# A nanobody against nucleoside 2-deoxyribosyltransferase

A protein surface that mixes hydrocarbon, charge and exposed backbone poses a problem of compromise. A binder must cover nonpolar groups while replacing the hydrogen bonds that polar groups lose when water leaves. Here that surface belongs to nucleoside 2-deoxyribosyltransferase, and the binder is a nanobody. All structures and binding outcomes below are computed predictions, not measurements.

Target sequence: MERSMILYLSGPITGVDNYQEIFRTARGRLAAMGYKVINPAEMIGVLHEGASYEDFLDIDLALLAKADVLVQLPDWEGSRGANRELGFALGTDKIVVSLDSLLGGGDDHGPAGDL

Starting nanobody: QVQLVESGGGLVQAGGSLRLSCAASGSGYRIYMMGWYRQAPGKQRELVAVIHYDRLIEYADSVEGRSTISSDNAKNTVYLQLSSLKPEDTAVYYCNALMRPRRGSIQADAYWGQGTQVTVSS

Numbering is sequential along each chain and follows no antibody scheme. Mutations are always in the nanobody, and target residues are marked as such. Each variant is built on and compared with the reference, the best design so far. Initially this is the starting nanobody, which the model cannot place with confidence.

## CDR2 and the target's N-terminus

I57M, in CDR2, performs about like the reference in silico. The flexible methionine only grazes target Met1, Glu2 and Arg3, and it is not kept.

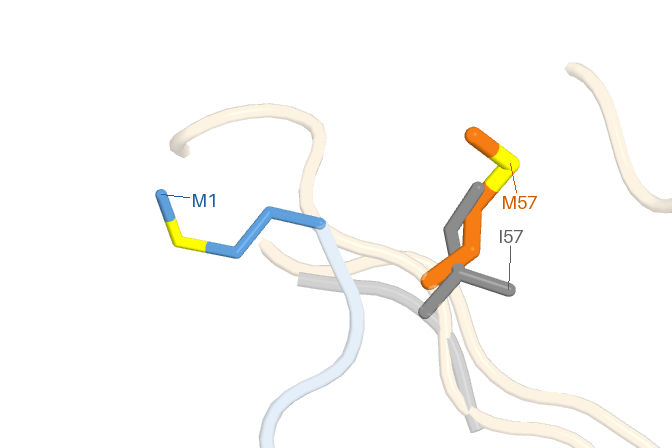
I57M near target Met1, with the old side chain in gray, the new one in orange and target residues in blue. The close-ups each come from a single predicted structure, whose polar contacts are dashed; the text goes by what most predictions agree on, which may be fewer bonds.

L98T, in CDR3, is inferior by the score. Neither leucine nor the smaller, polar threonine yields a reliable pose, so contacts cannot explain the drop.

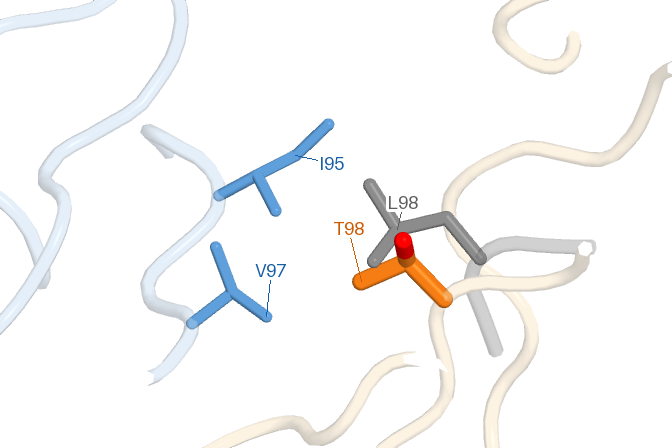
L98T with target Ile95 and Val97.

Combining Y32W in CDR1, L56P and E58I in CDR2, and D109G in CDR3 leaves predicted binding about level. The placement stays uncertain, and the reference stands.

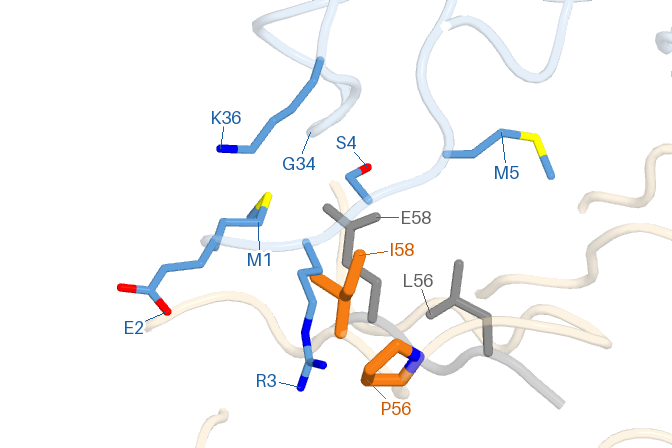
E58I and L56P with target Met1 to Met5, Gly34 and Lys36.

With I57T and E58N, the nanobody outperforms the reference in silico and replaces it. A defined pose appears, in which Thr57 pairs backbone to backbone with target Arg3. Asn58 lies against target Ser4 and hydrogen-bonds to it and to the backbone of target Gly34. A neutral amide can both donate and accept hydrogen bonds, which may suit this spot, although the two mutations share the credit.

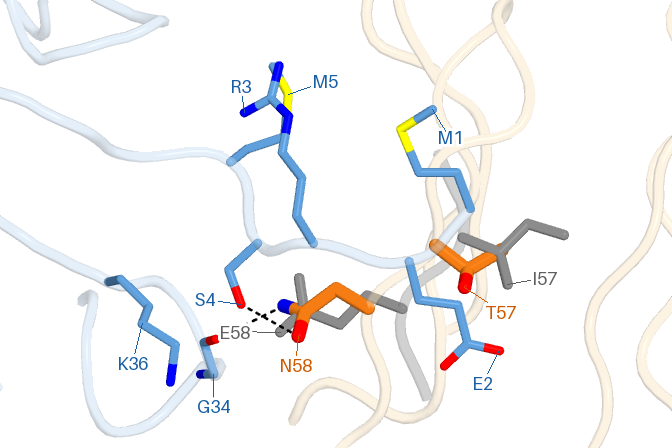
E58N and I57T with target Met1 to Met5, Gly34 and Lys36.

## CDR3, CDR1 and the target's Ile95 strand

A variant carrying Y32W, Y59T in CDR2, and I106L and A108H in CDR3 is less likely to bind, by the model. In the reference, Tyr32 rests on target Ile95, Tyr59 brushes target Glu2, Ile106 meets target Leu90, and Ala108 pairs with the backbone of target Val96. The variant has no dependable pose, and any of the four mutations could be responsible.

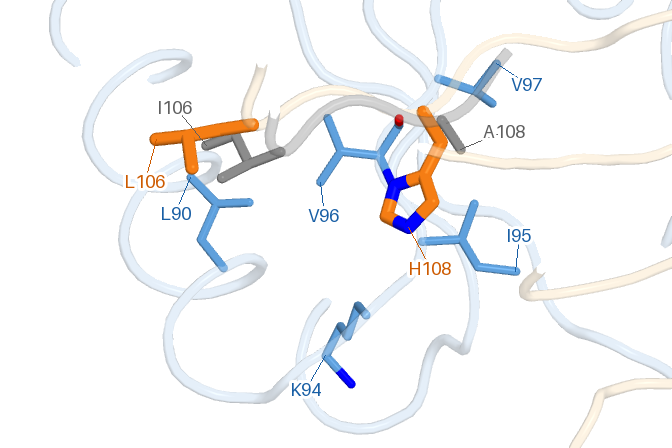
A108H and I106L with target Leu90 and Lys94 to Val97.

Y32L with T57I is comparable by the score, so the reference stays. Leucine covers target Ile95, as tyrosine did. The pose shifts: Ile57 leans on target Glu2 in place of the backbone bond to target Arg3, and Leu56 reaches target Met5. These gains and losses may cancel.

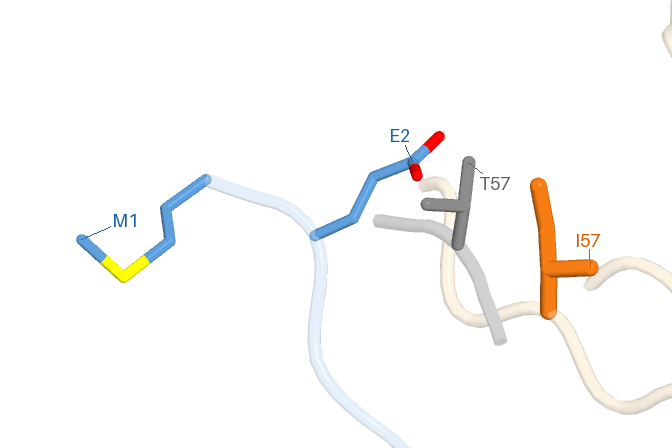
T57I with target Met1 and Glu2.

A108L underperforms in silico. Alanine's backbone bonds to target Val96, whereas with leucine the model cannot settle on a pose. Backbone pairing brings two chains close together, so a bulky side chain probably lacks room here, which would also fit the earlier histidine variant.

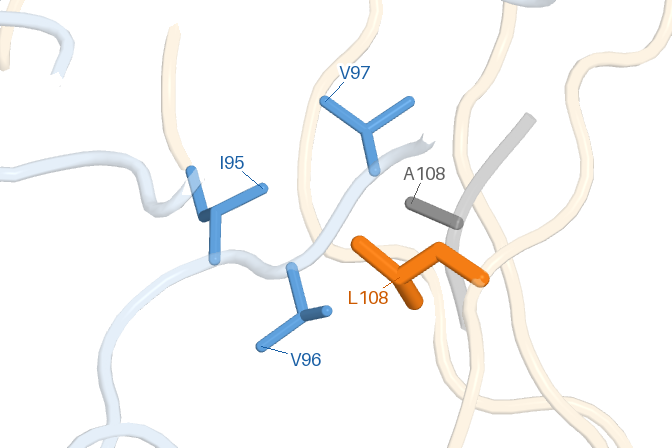
A108L with target Ile95, Val96 and Val97.

Q107R, next door in CDR3, is about as likely to bind, by the model, and is not adopted. Glutamine hydrogen-bonds to target Gln72 and touches target Val97. Arginine gives up that bond but lays its long chain along target Val96, Val97 and Ser98, while framework Tyr94 leaves target Pro111. The trade appears even.

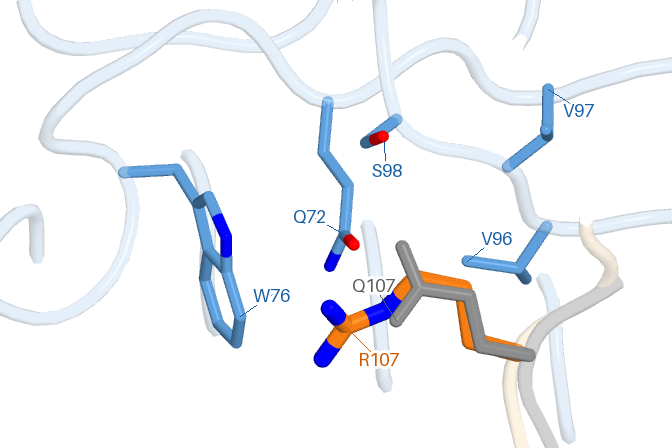
Q107R with target Gln72, Trp76 and Val96 to Ser98.

## The loops facing target Asp93 to Ser101

R55Y in CDR2 together with L98H is far superior by the score and becomes the reference. Arg55 hardly reached target Met1, whereas Tyr55 forms a backbone bond with target Arg3. Leu98 lay on target Ile95 and Val97; histidine keeps the valine contact and hydrogen-bonds to target Ser101. Its ring can both pack and bond, a plausible match for this mixed patch.

The pose also moves, bringing the nanobody's Met33 and His52 onto target Ile95 and Leu47 onto target Tyr35. Neither mutation can be credited alone.

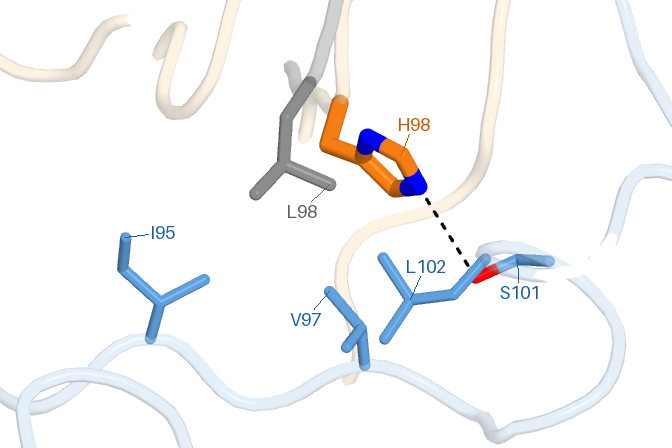
L98H with target Ile95, Val97, Ser101 and Leu102.

By the model, D54R in CDR2 makes binding less likely. Aspartate had no steady partner, and arginine forms a salt bridge with target Asp93. However, Tyr55 loses its backbone bond to target Arg3, and His52 moves from target Ile95 to target Met5. The new ion pair apparently does not repay the rearrangement.

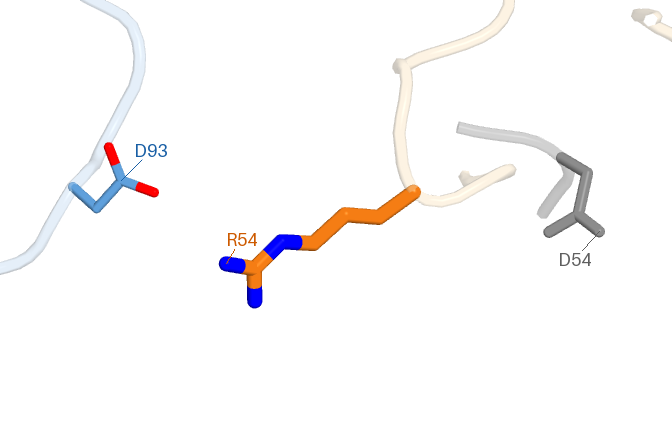
D54R with target Asp93, the old binder overlaid on the new pose.

The set of Y32R, I51L and L56Q in CDR2, and I106R underperforms by a wide margin in silico. Arg32 stays on target Ile95 and adds a salt bridge to target Asp93, while position 51 loses its faint touch on target Met5. Gln56 exchanges leucine's packing on target Arg3, Met5 and Asp68 for contacts along target Glu2 to Ser4, including hydrogen bonds.

Arg106 keeps target Leu86 and bonds to target Gln72 and Asn83, but loses target Leu90. Framework Tyr37 also leaves target Met33 and Tyr35. The added polar bonds may be poor compensation for lost hydrophobic packing, though no single cause is isolated.

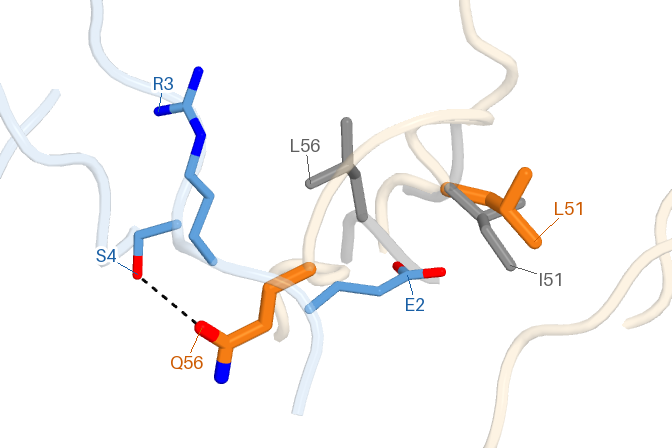
L56Q and I51L with target Glu2, Arg3 and Ser4, the old binder overlaid on the new pose.

R30S, in CDR1, is superior by the score and is carried forward. Arginine's salt bridge with target Asp93 disappears, and serine finds no lasting partner. Elsewhere, the nanobody's Gly113 gains a backbone bond to target Ala112. Exposed salt bridges compete with water and restrain flexible side chains, so this one may have been worth little.

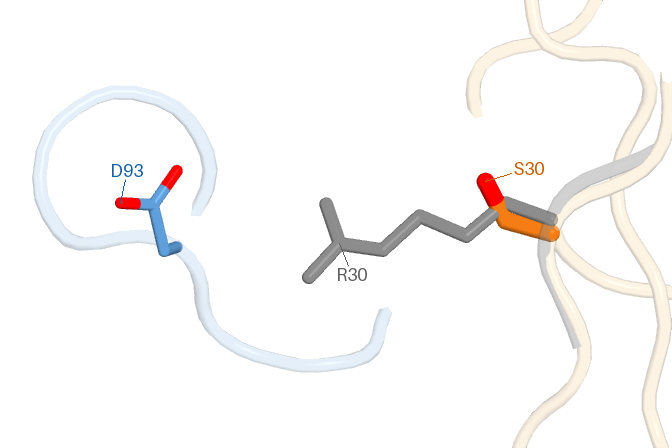
R30S with target Asp93.

## CDR2 around target Met5, and the neighbouring loops

Together, Y32L, Y55G, L56A and Q107T outperform the reference in silico and give the new one. Leu32 keeps target Ile95 covered. Gly55 gives up the backbone bond to target Arg3, while Ala56 still meets target Arg3 and Met5 but no longer target Asp68. Thr107 preserves glutamine's hydrogen bond to target Gln72 with less packing along the strand.

Nearby, Asp54 gains a salt bridge to target Arg3, Tyr53 reaches target Ile95, and His52 touches target Met5. Smaller side chains may let CDR2 seat better, but their individual effects are unknown.

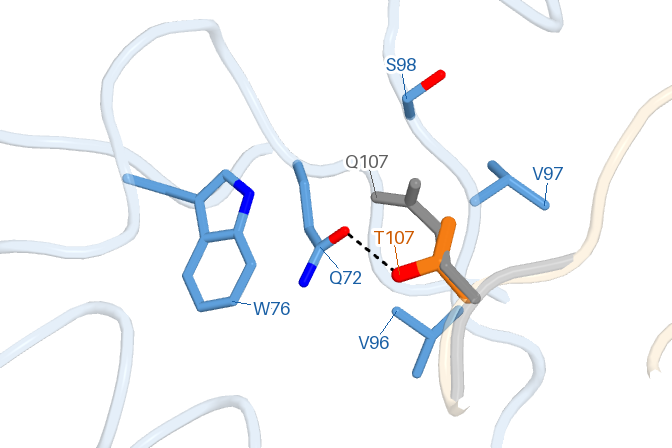
Q107T with target Gln72, Trp76 and Val96 to Ser98.

A56V plus Y59N is much less likely to bind, by the model. Valine touches target Arg3 and Met5, just as alanine did. Tyr59 packed against target Glu2 and hydrogen-bonded to it, whereas the shorter asparagine only skims target Gly34. Thr57 also loses target Glu2 and its backbone bond to target Arg3. Either the missing ring or the added branching could loosen this segment.

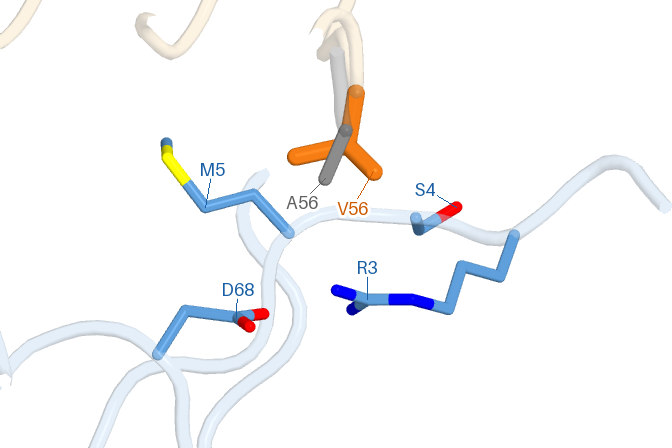
A56V with target Arg3, Ser4, Met5 and Asp68.

The pair T57A and H98S is greatly inferior by the score. Thr57 bonded to target Glu2 and to the backbone of target Arg3 and Met5. His98 lay on target Val97 and bonded to target Ser101. With both shortened, no convincing pose remains, perhaps because two separate anchors weaken at once.

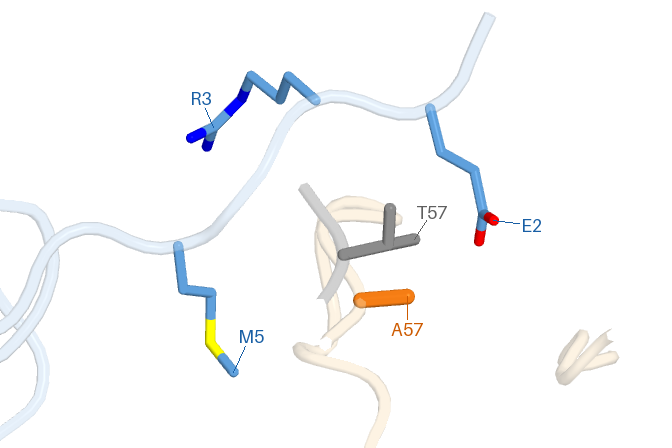
T57A with target Glu2, Arg3 and Met5.

On its own, V50A in CDR2 underperforms in silico. Valine spans target Met5 and Tyr35, but alanine reaches only the tyrosine, and Thr57 stops packing on target Glu2. Removing two methyl groups probably leaves this hydrophobic spot underfilled.

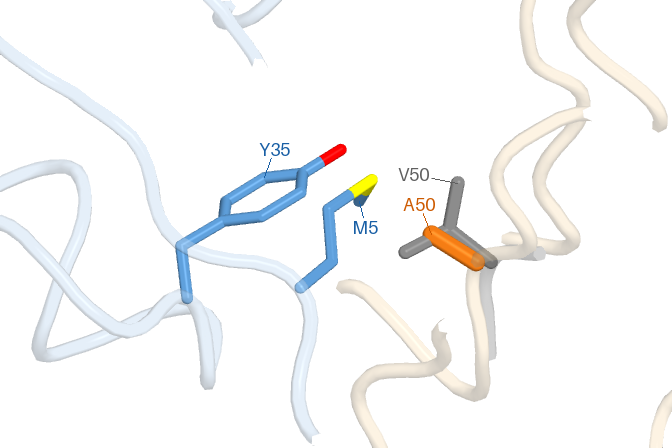
V50A with target Met5 and Tyr35.

A variant with M33I in CDR1, H52S and D54R in CDR2, and P101N in CDR3 is more likely to bind, by the model, and takes over as the reference. Ile33 retains methionine's contacts with target Met5 and Ile95, while Ser52 largely withdraws from both, and Val50 loses target Met5. Position 101 has no steady contact before or after.

Arg54 only grazes target Arg3 and Asp93. The swap costs the salt bridge to target Arg3 but removes a negative charge near target Asp68, which may help. Since D54R alone underperformed earlier, either its surroundings now differ or the other mutations carry the gain.

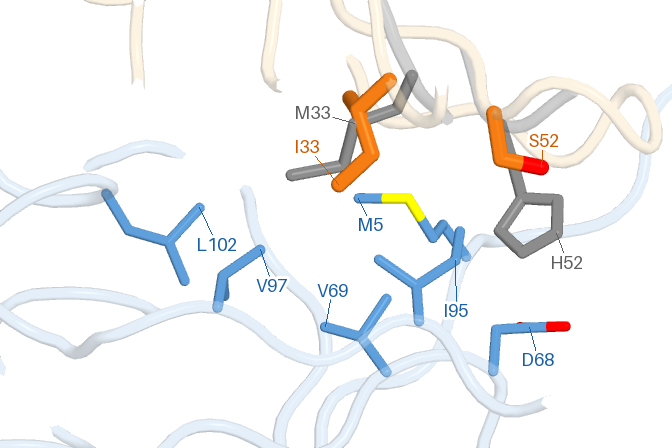
M33I and H52S with target Met5, Asp68, Val69, Ile95, Val97 and Leu102.

T57I with H98L underperforms sharply in silico. Ile57 keeps threonine's packing on target Glu2 and both backbone bonds, though Tyr59 loses its hydrogen bond to target Glu2. His98 packed on target Val97, Ser101 and Leu102 and bonded to the serine; leucine cannot make that bond and scarcely reaches the other two. An earlier variant tolerated T57I, so losing histidine is the likelier cause, though it is not isolated.

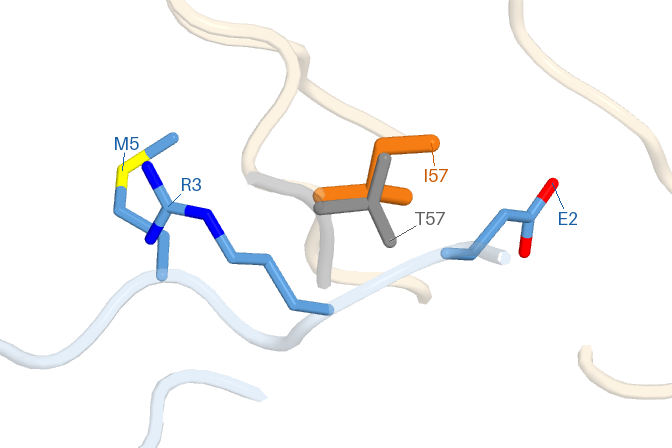
T57I with target Glu2, Arg3 and Met5.

## The whole interface

The best design overall is the variant that added M33I, H52S, D54R and P101N. It also carries R30S, Y32L, R55G, L56A, I57T, E58N, L98H and Q107T relative to the start, which it far outperforms in silico, and its predicted interface is confident.

Final nanobody: QVQLVESGGGLVQAGGSLRLSCAASGSGYSILIMGWYRQAPGKQRELVAVISYRGATNYADSVEGRSTISSDNAKNTVYLQLSSLKPEDTAVYYCNAHMRNRRGSITADAYWGQGTQVTVSS

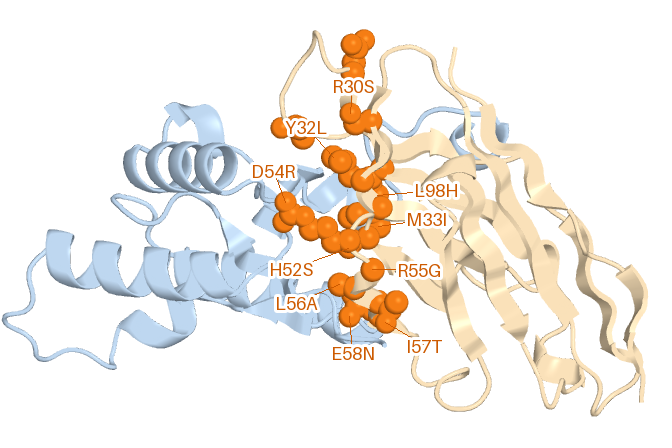
The final complex, with the target in pale blue, the nanobody in pale orange and side chains that differ from the start as orange spheres.

The predictions favor backbone pairing at three places: Thr57 with target Arg3 and Met5, Ala108 with target Val96, and Ala110 and Trp112 with target His109. Hydrophobic side chains fill in around them, with Leu32, Ile33 and Tyr53 on target Ile95, Ile106 on target Leu86 and Leu90, and framework Tyr37 and Leu47 on target Met33 and Tyr35.

At polar spots, the favored designs use side chains that both pack and hydrogen-bond: His98 at target Ser101, Tyr59 at target Glu2, Asn58 at target Met5 and Thr107 at target Gln72. Several of these arrived in groups, so their separate worth is uncertain.

The model disfavors bulk at position 108, trimming Val50, and the variants that replace His98 or Tyr59. Salt bridges to target Asp93 bring no predicted advantage, so the modelled preference is for close backbone pairing and well-fitted neutral side chains.